# Antibody Fv substitutions against a putative Paenibacillus transcriptional regulator

Target, a putative transcriptional regulator from Paenibacillus: MLIRSNLKKLIEPKGLSVRKVARDINYRLGSVQDMYNDQMERYPRELLTKLCVYLECNIGDLLVLDEEKTTEE

Starting Fv, with heavy (HC) and light (LC) chains each numbered sequentially: VH: QVQLVQSGAEVKKPGSSVKVSCKASGGSFSNNATSWVRQAPGQGLEWMGGILPSNGTANYAQKFQGRVTITADESTSTAYMELSSLRSEDTAVYYCARKSDAIPVPNALDVWGQGTMVTVSS VL: QSVLTQPPSVSGAPGQRVTISCTGGNSNIGNGASIHWYQQLPGAAPKLLIYGDDNRPSGVPDRFSGSQSGTSASLAITGLQADDEADYYCQSLDVDLAAKFFGGGTQLTVL

Computed backbone of the complex, before any changes:
């Protein structure tokens, strides 16, 4: 089981780009991109807080416990 | 189709409190934040605060911190805003507002209640 | 005082183009934060007109458009009509404060 980022699922269907999100929350583009690609090994508290405020969602909508996530597709 | 219906107009005395309700129909109530926005006569829009009903987390504008309480009741799909220690400057129309699924950007407000006039006079 | 600054009034004749500015500091528009625009007709609740700087909700005519540059955002209205006479507000989110902010509003008069 792994904790996975759900950021791609939350923003891609809405047409929100990673760059737009990073600007809207004033956070480093590379980190938001890593979050989007589910390639982040450590989740900064500040990034998680800003994303939950911005997306108006719970932390459990943004981070999910997943048994079989092996690729980003 | 998301609709927001607010409680009726109120006349209050200074020093009292008012609690305005905002009932949602259509769409998901629990997973969409509800904002409260007021407008004094002849004045602009002023965001007071909001709540995400699924976790009960409320946020408040600094100006209203300590005087406003925003709550939600998922069983009735109703949000509430209570403003205490009322003054004449609190005379305003109070709106609830939220995002519908038609709007992809999370912090835009495309669904508005009809407004509730609250008059504070002695 | 509002974080977002708008001119208190603008005017134009029918058929003309008008613009309404929304100016913020480096902590909002200057960092690229999205701006939303609202129209409020007399006696009515506000209506979302533009979201995410330049997107129109379904039902909003394309003569309404938005843009952002530097510390300023703009709403443009072309082909001005009498029914456009209203108050217009910009709005943003401050993620650090977890708060939404409206501009002071602009009264549009159609002459």
């Amino acid at each position: 089981m792994l904790i996975r980022s759900n950021l791609k699922k939350l923003i891609e269907p809405k047409g929100l780009s990673v760059r737009k999100v990073a600007r809207d929350i004033n956070y480093r583009l590379g980190s938001v991109q890593d979050m989007y690609n589910d390639q982040m090994e450590r989740y900064p508290r500040e990034l998680l807080t800003k994303l939950c405020v911005y997306l108006e969602c719970n932390i459990g909508d943004l981070l999910v416990l997943d048994e079989e996530k092996t690729t980003e597709e | 189709q998301v609709q927001l219906v607010q409680s009726g107009a109120e006349v209050k005395k200074p020093g009292s409190s008012v609690k305005v309700s905002c009932k949602a129909s259509g769409g998901s109530f629990s997973n969409n934040a509800t904002s409260w926005v007021r407008q004094a006569p002849g004045q602009g829009l002023e965001w007071m605060g909001g709540i995400l009903p699924s976790n009960g987390t409320a946020n408040y504008a600094q100006k209203f911190q300590g005087r406003v309480t925003i709550t939600a009741d998922e069983s009735t799909s109703t949000a509430y805003m209570e403003l205490s220690s009322l003054r004449s400057e609190d005379t305003a129309v109070y709106y609830c507002a939220r995002k519908s699924d038609a709007i992809p950007v999370p912090n835009a407000l495309d669904v508005w209640g009809q407004g509730t006039m609250v008059t504070v006079s002695s | 005082q509002s974080v977002l600054t708008q001119p208190p009034s603008v005017s134009g004749a029918p058929g003309q183009r008008v613009t309404i500015s929304c100016t913020g500091g480096n902590s909002n528009i200057g960092n690229g934060a999205s701006i939303h625009w609202y129209q409020q007709l007399p006696g009515a609740a506000p209506k979302l007109l533009i979201y995410g700087d330049d997107n129109r909700p379904s039902g909003v005519p394309d003569r309404f458009s938005g843009s952002q540059s530097g510390t300023s955002a703009s709403l443009a209205i072309t082909g001005l009509q009498a029914d456009d006479e209203a108050d217009y507000y910009c709005q943003s989110l401050d993620v650090d404060l977890a708060a939404k902010f409206f501009g002071g509003g602009t009264q549009l008069t159609v002459l």

All structures and binding changes here are a model's predictions, not measurements.

## HC V105E

HC V105E scores above the starting design. Val105, in CDR-H3, only grazes target Leu16, whereas Glu105 forms a salt bridge with target Lys20, despite lying near the like charge of target Asp24. LC Asp53 loses its own bridge to Lys20, while HC Asn107 gains a hydrogen bond to the target Tyr54 backbone and LC Leu93 gains contact with target Val53. The benefit may come from both the new charge pairing and these adjustments. This variant becomes the working design.

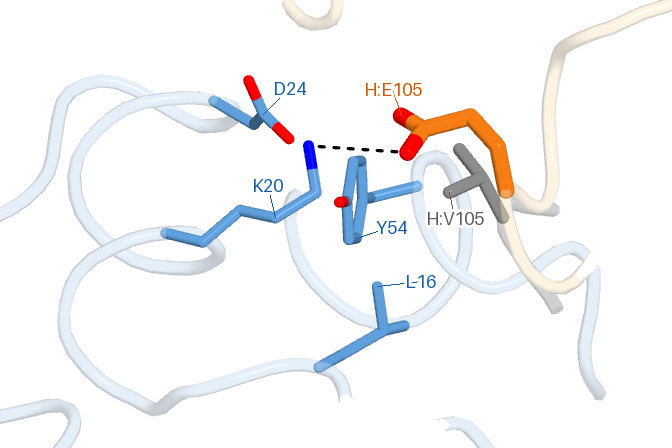
HC V105E with target Leu16, Lys20, Asp24 and Tyr54, showing the old side chain in gray, the new one in orange and target residues in blue. These views use one predicted model apiece and draw its polar contacts as dashes; some don't hold up in repeat predictions, and the text doesn't count them.

## LC V95Q

Predicted affinity falls sharply with LC V95Q. In CDR-L3, Val95 packs against target Ile25, Lys50 and Val53; glutamine keeps the first two but loses Val53. LC Asp96 is no longer close to the like charge of target Glu46, but any relief is insufficient. This largely nonpolar patch probably suits a compact hydrophobic group better than a long polar one, and Val95 stays.

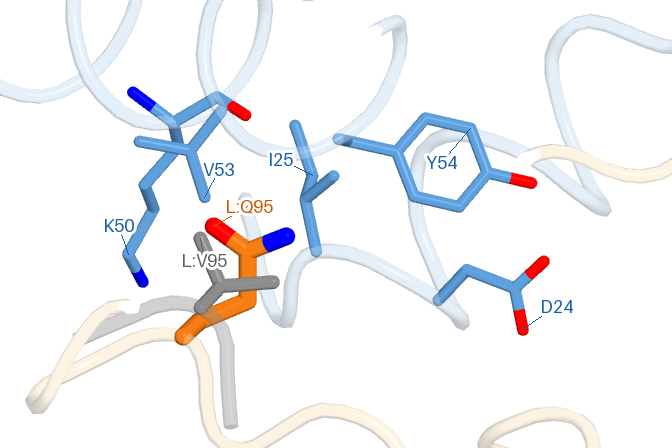
LC V95Q with target Asp24, Ile25, Lys50, Val53 and Tyr54.

## HC A33E

HC A33E scores far below the working design. Ala33, in CDR-H1, rests against target Glu56, and with glutamate there the model cannot place the antibody reliably. Repulsion between the neighboring carboxylates is a likely cause. The substitution is dropped.

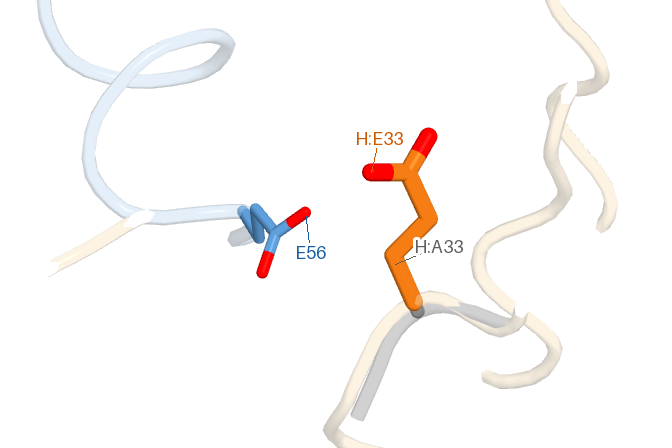
HC A33E overlaid on the earlier design's pose, with target Glu56.

## HC N55M

With HC N55M, the Fv is much less likely to bind, by the model. Asn55 in CDR-H2 both packs against and hydrogen-bonds to target Asn58, a loop residue. The variant has no dependable binding pose, plausibly because methionine is longer and lacks the amide that makes this bond. Asn55 is retained.

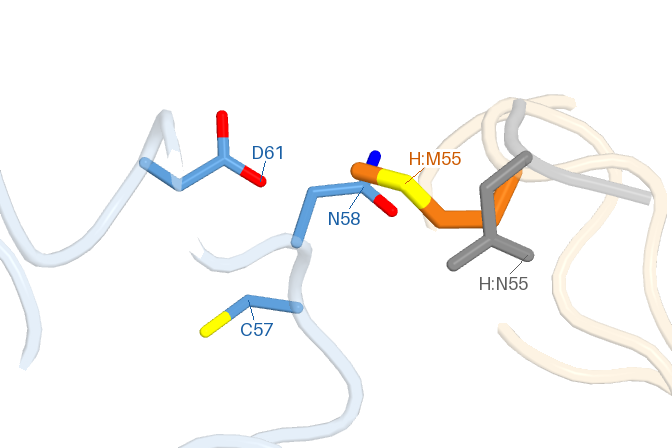
HC N55M overlaid on the earlier design's pose, with target Cys57, Asn58 and Asp61.

## LC S34K

Predicted binding is far weaker after LC S34K. Ser34 in CDR-L1 hydrogen-bonds to target Lys20 and Asp24, and its backbone also bonds to Asp24. With lysine, the modelled arrangement becomes uncertain. Although lysine could in principle pair with Asp24, it probably crowds the site and brings positive charge too close to Lys20. Serine stays.

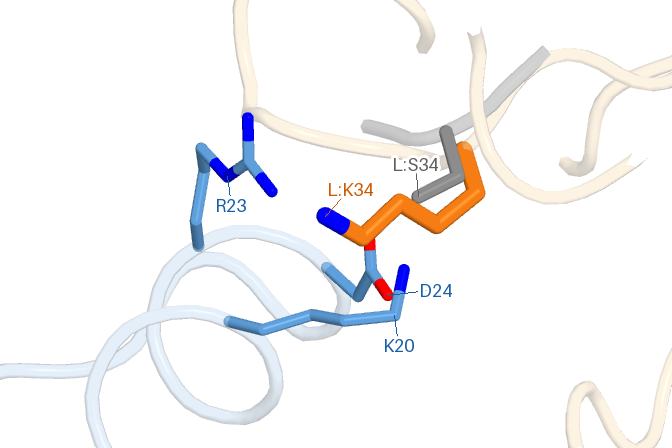
LC S34K overlaid on the earlier design's pose, with target Lys20, Arg23 and Asp24.

## LC L93F

LC L93F scores well below the working design. Leu93 in CDR-L3 lies against Val53 and Tyr54 on a target helix, and the phenylalanine variant yields no trustworthy complex. Both side chains are hydrophobic, so the difficulty may be the size and shape of the rigid ring. The substitution is discarded.

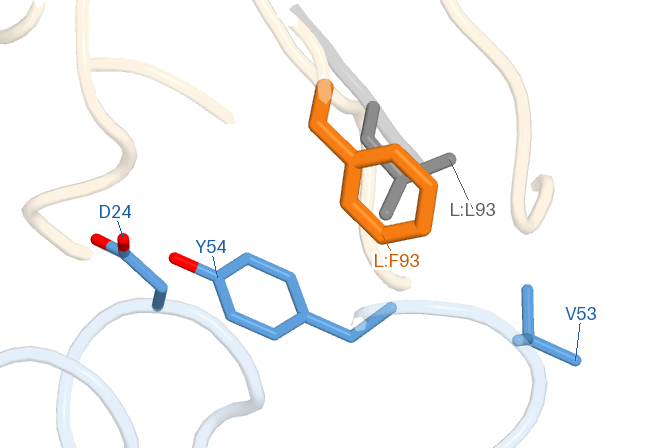
LC L93F with target Asp24, Val53 and Tyr54.

## LC N31S

Predicted affinity drops steeply with LC N31S. Asn31 in CDR-L1 packs against target Asn26, and the model finds no convincing placement for the serine variant. The shorter side chain may not reach Asn26, though that contact alone hardly explains so large an effect. Asn31 remains.

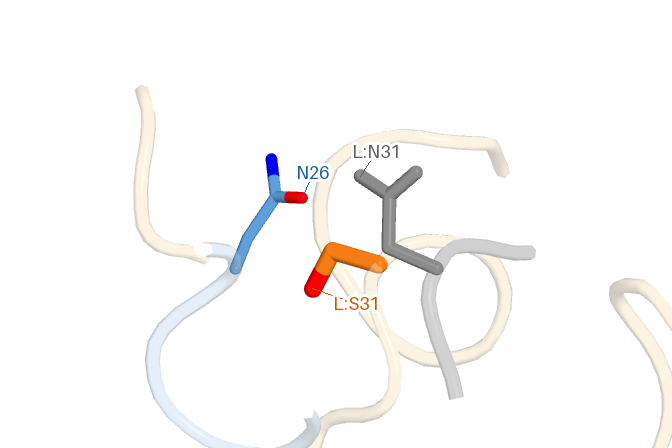
LC N31S overlaid on the earlier design's pose, with target Asn26.

## LC L93V

LC L93V weakens predicted binding. Where leucine touches target Val53 and Tyr54, valine makes no consistent contact, probably because it is too short. HC Asn107 gains a backbone hydrogen bond to target Glu56 and LC Val95 picks up Tyr54, but LC Asn31 loses target Asn26. These shifts do not compensate, and leucine is kept.

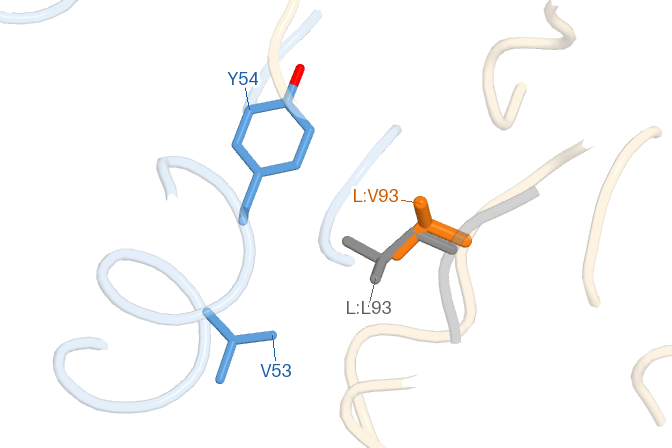
LC L93V with target Val53 and Tyr54.

## HC L52V

HC L52V leaves predicted affinity about the same. Leu52 in CDR-H2 packs against target Cys57, while valine meets the adjacent Glu56 instead. One contact with this target loop appears to stand in for the other. The working design keeps leucine.

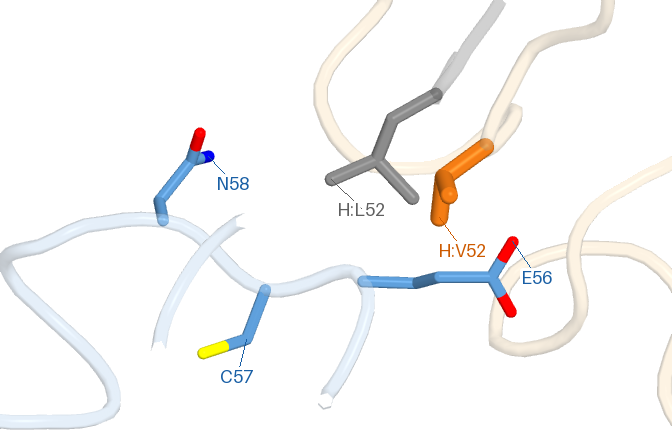
HC L52V with target Glu56, Cys57 and Asn58.

## LC A33S

LC A33S scores level with the working design. Alanine and serine at this CDR-L1 position both merely brush target Arg23 and Asp24. The added hydroxyl finds no evident partner, and the substitution is not carried forward.

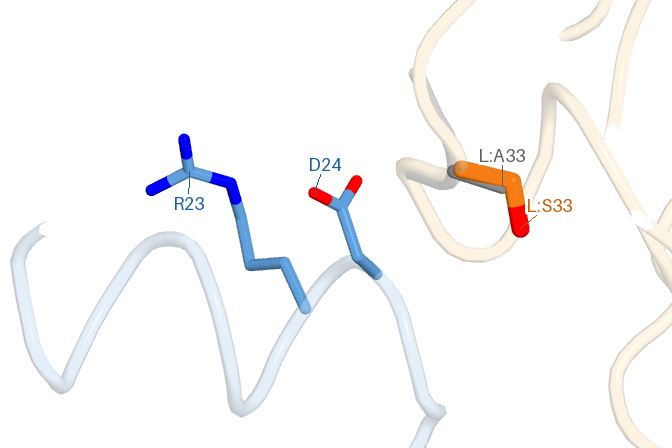
LC A33S with target Arg23 and Asp24.

## LC L93W

The LC L93W variant is far less likely to bind, by the model. Leucine's fit against target Val53 and Tyr54 gives way to an uncertain pose. Tryptophan is larger still than phenylalanine, which supports the inference that this space cannot hold an aromatic ring. Leu93 stays.

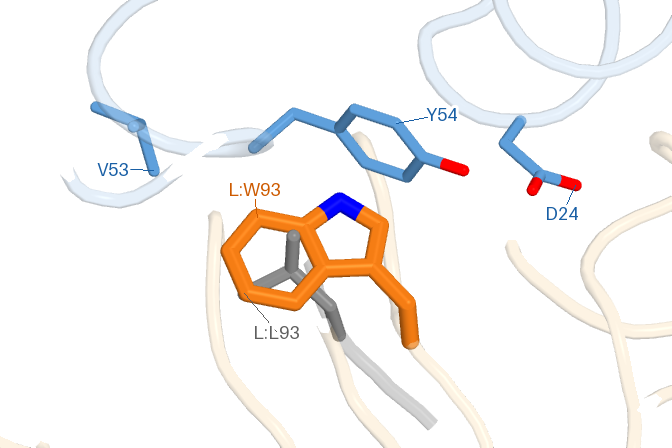
LC L93W with target Asp24, Val53 and Tyr54.

## HC P106S

Predicted binding is much weaker with HC P106S. Pro106 in CDR-H3 packs against target Tyr54 and Leu55, whereas the serine variant cannot be positioned with confidence. Serine removes both a nonpolar ring and a restraint on the loop backbone, and either loss could matter. Proline is retained.

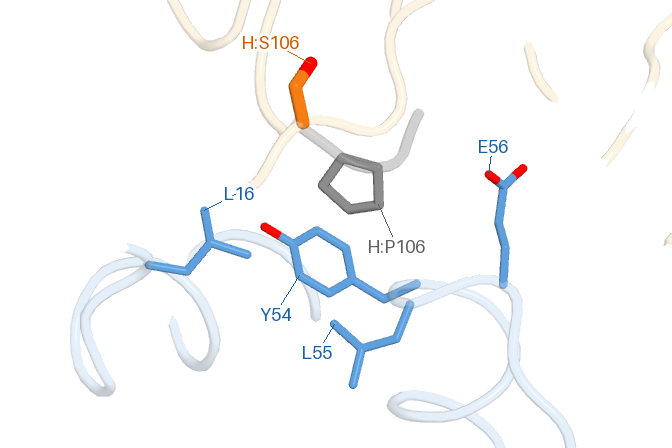
HC P106S overlaid on the earlier design's pose, with target Leu16, Tyr54, Leu55 and Glu56.

## HC S54T

Predicted affinity is essentially unchanged by HC S54T. Serine and threonine at this CDR-H2 position each hydrogen-bond to target Asn58. The shared hydroxyl seems to do the work, with the extra methyl group tolerated. The working design keeps serine.

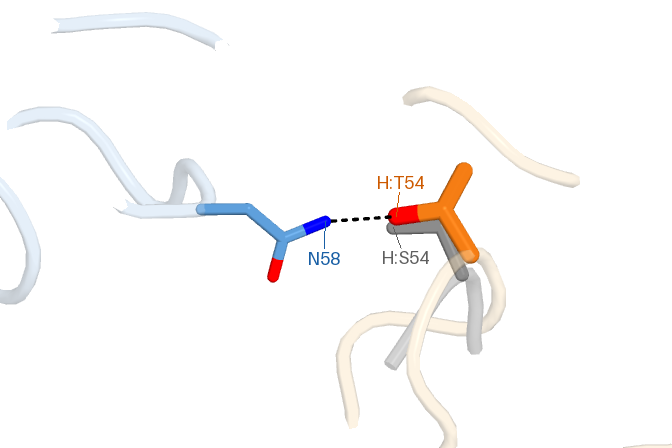
HC S54T with target Asn58.

## LC L93S

LC L93S scores far below the working design. Serine holds neither of leucine's contacts with target Val53 and Tyr54. LC Val95 gains Tyr54, but LC Ala98 loses Val53. The penalty exceeds that of valine, suggesting that a side chain both short and polar covers this hydrophobic surface especially poorly. The substitution is dropped.

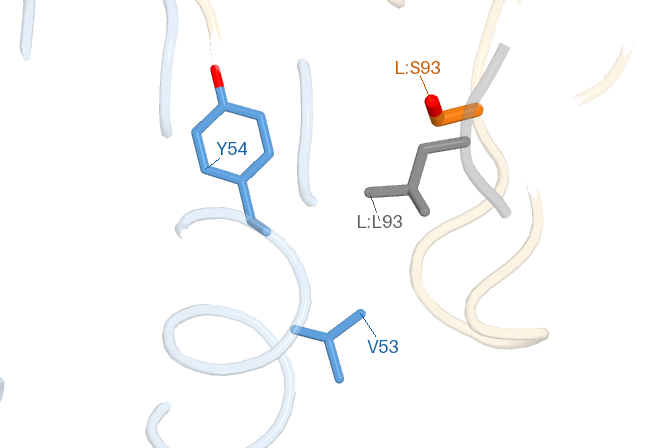
LC L93S with target Val53 and Tyr54.

## LC L93Y

With LC L93Y, predicted affinity falls greatly. The model gives no reliable complex in place of leucine's packing on target Val53 and Tyr54. Tyrosine thus behaves like phenylalanine and tryptophan, consistent with a site too tight for a ring. Leucine again remains.

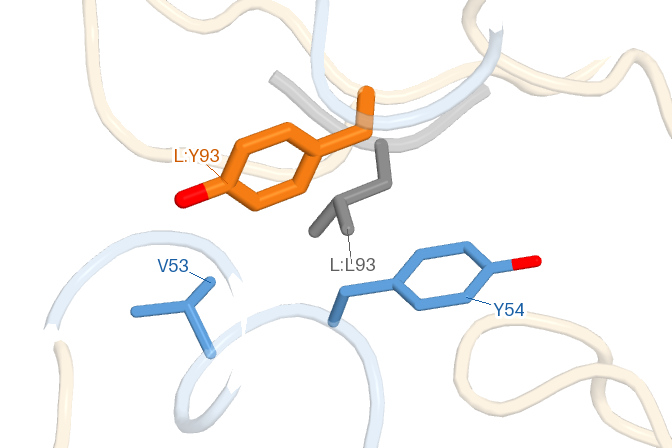
LC L93Y overlaid on the earlier design's pose, with target Val53 and Tyr54.

## HC A33Y

HC A33Y strengthens predicted binding. Tyrosine packs against target Glu56, as alanine does, so the contact partner alone does not explain the gain. The broad, uncharged ring may cover Glu56 more fully. Its acceptance also suggests that glutamate's penalty here arises from charge rather than size. Tyr33 joins the working design.

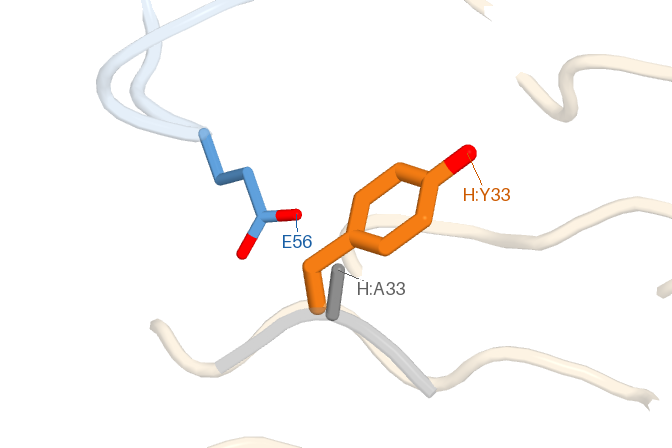
HC A33Y with target Glu56.

## The final design

The best design overall combines HC V105E and HC A33Y with an unchanged light chain. It scores far above the starting Fv, and the model is confident in its interface.

Final sequence: VH: QVQLVQSGAEVKKPGSSVKVSCKASGGSFSNNYTSWVRQAPGQGLEWMGGILPSNGTANYAQKFQGRVTITADESTSTAYMELSSLRSEDTAVYYCARKSDAIPEPNALDVWGQGTMVTVSS VL: QSVLTQPPSVSGAPGQRVTISCTGGNSNIGNGASIHWYQQLPGAAPKLLIYGDDNRPSGVPDRFSGSQSGTSASLAITGLQADDEADYYCQSLDVDLAAKFFGGGTQLTVL

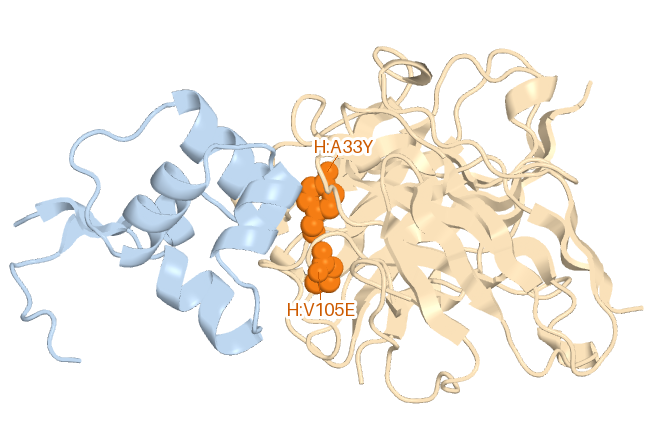
The whole final complex, with the target in pale blue, the binder in pale orange and side chains that differ from the start as orange spheres.

## What the predictions favor for this target

The target surface formed by Ile25, Val53, Tyr54 and Leu55 calls for closely fitted nonpolar side chains: leucine at LC 93, valine at LC 95 and proline at HC 106. At LC 93, aromatic and smaller replacements all lower predicted affinity, and the polar residues tried at the other two positions do likewise.

Around target Lys20 and Asp24, the predictions favor glutamate at HC 105 and a small hydrogen-bonding serine, rather than lysine, at LC 34. Beside target Asn26, LC 31 does better with asparagine than serine.

Along the target loop from Glu56 to Asn58, HC 33 favors tyrosine, and a negative charge there is best avoided. HC 55 favors asparagine over methionine. HC 54 accepts serine or threonine and HC 52 leucine or valine, while the peripheral LC 33 accepts alanine or serine.

The modelled interface also includes salt bridges from LC Asp96 to target Lys50 and from LC Lys100 to target Glu56, though no trial tests those binder positions. Overall, the predictions favor preserving the hydrophobic fit and existing hydrogen bonds, with gains coming from suitable side chains beside target Lys20 and Glu56.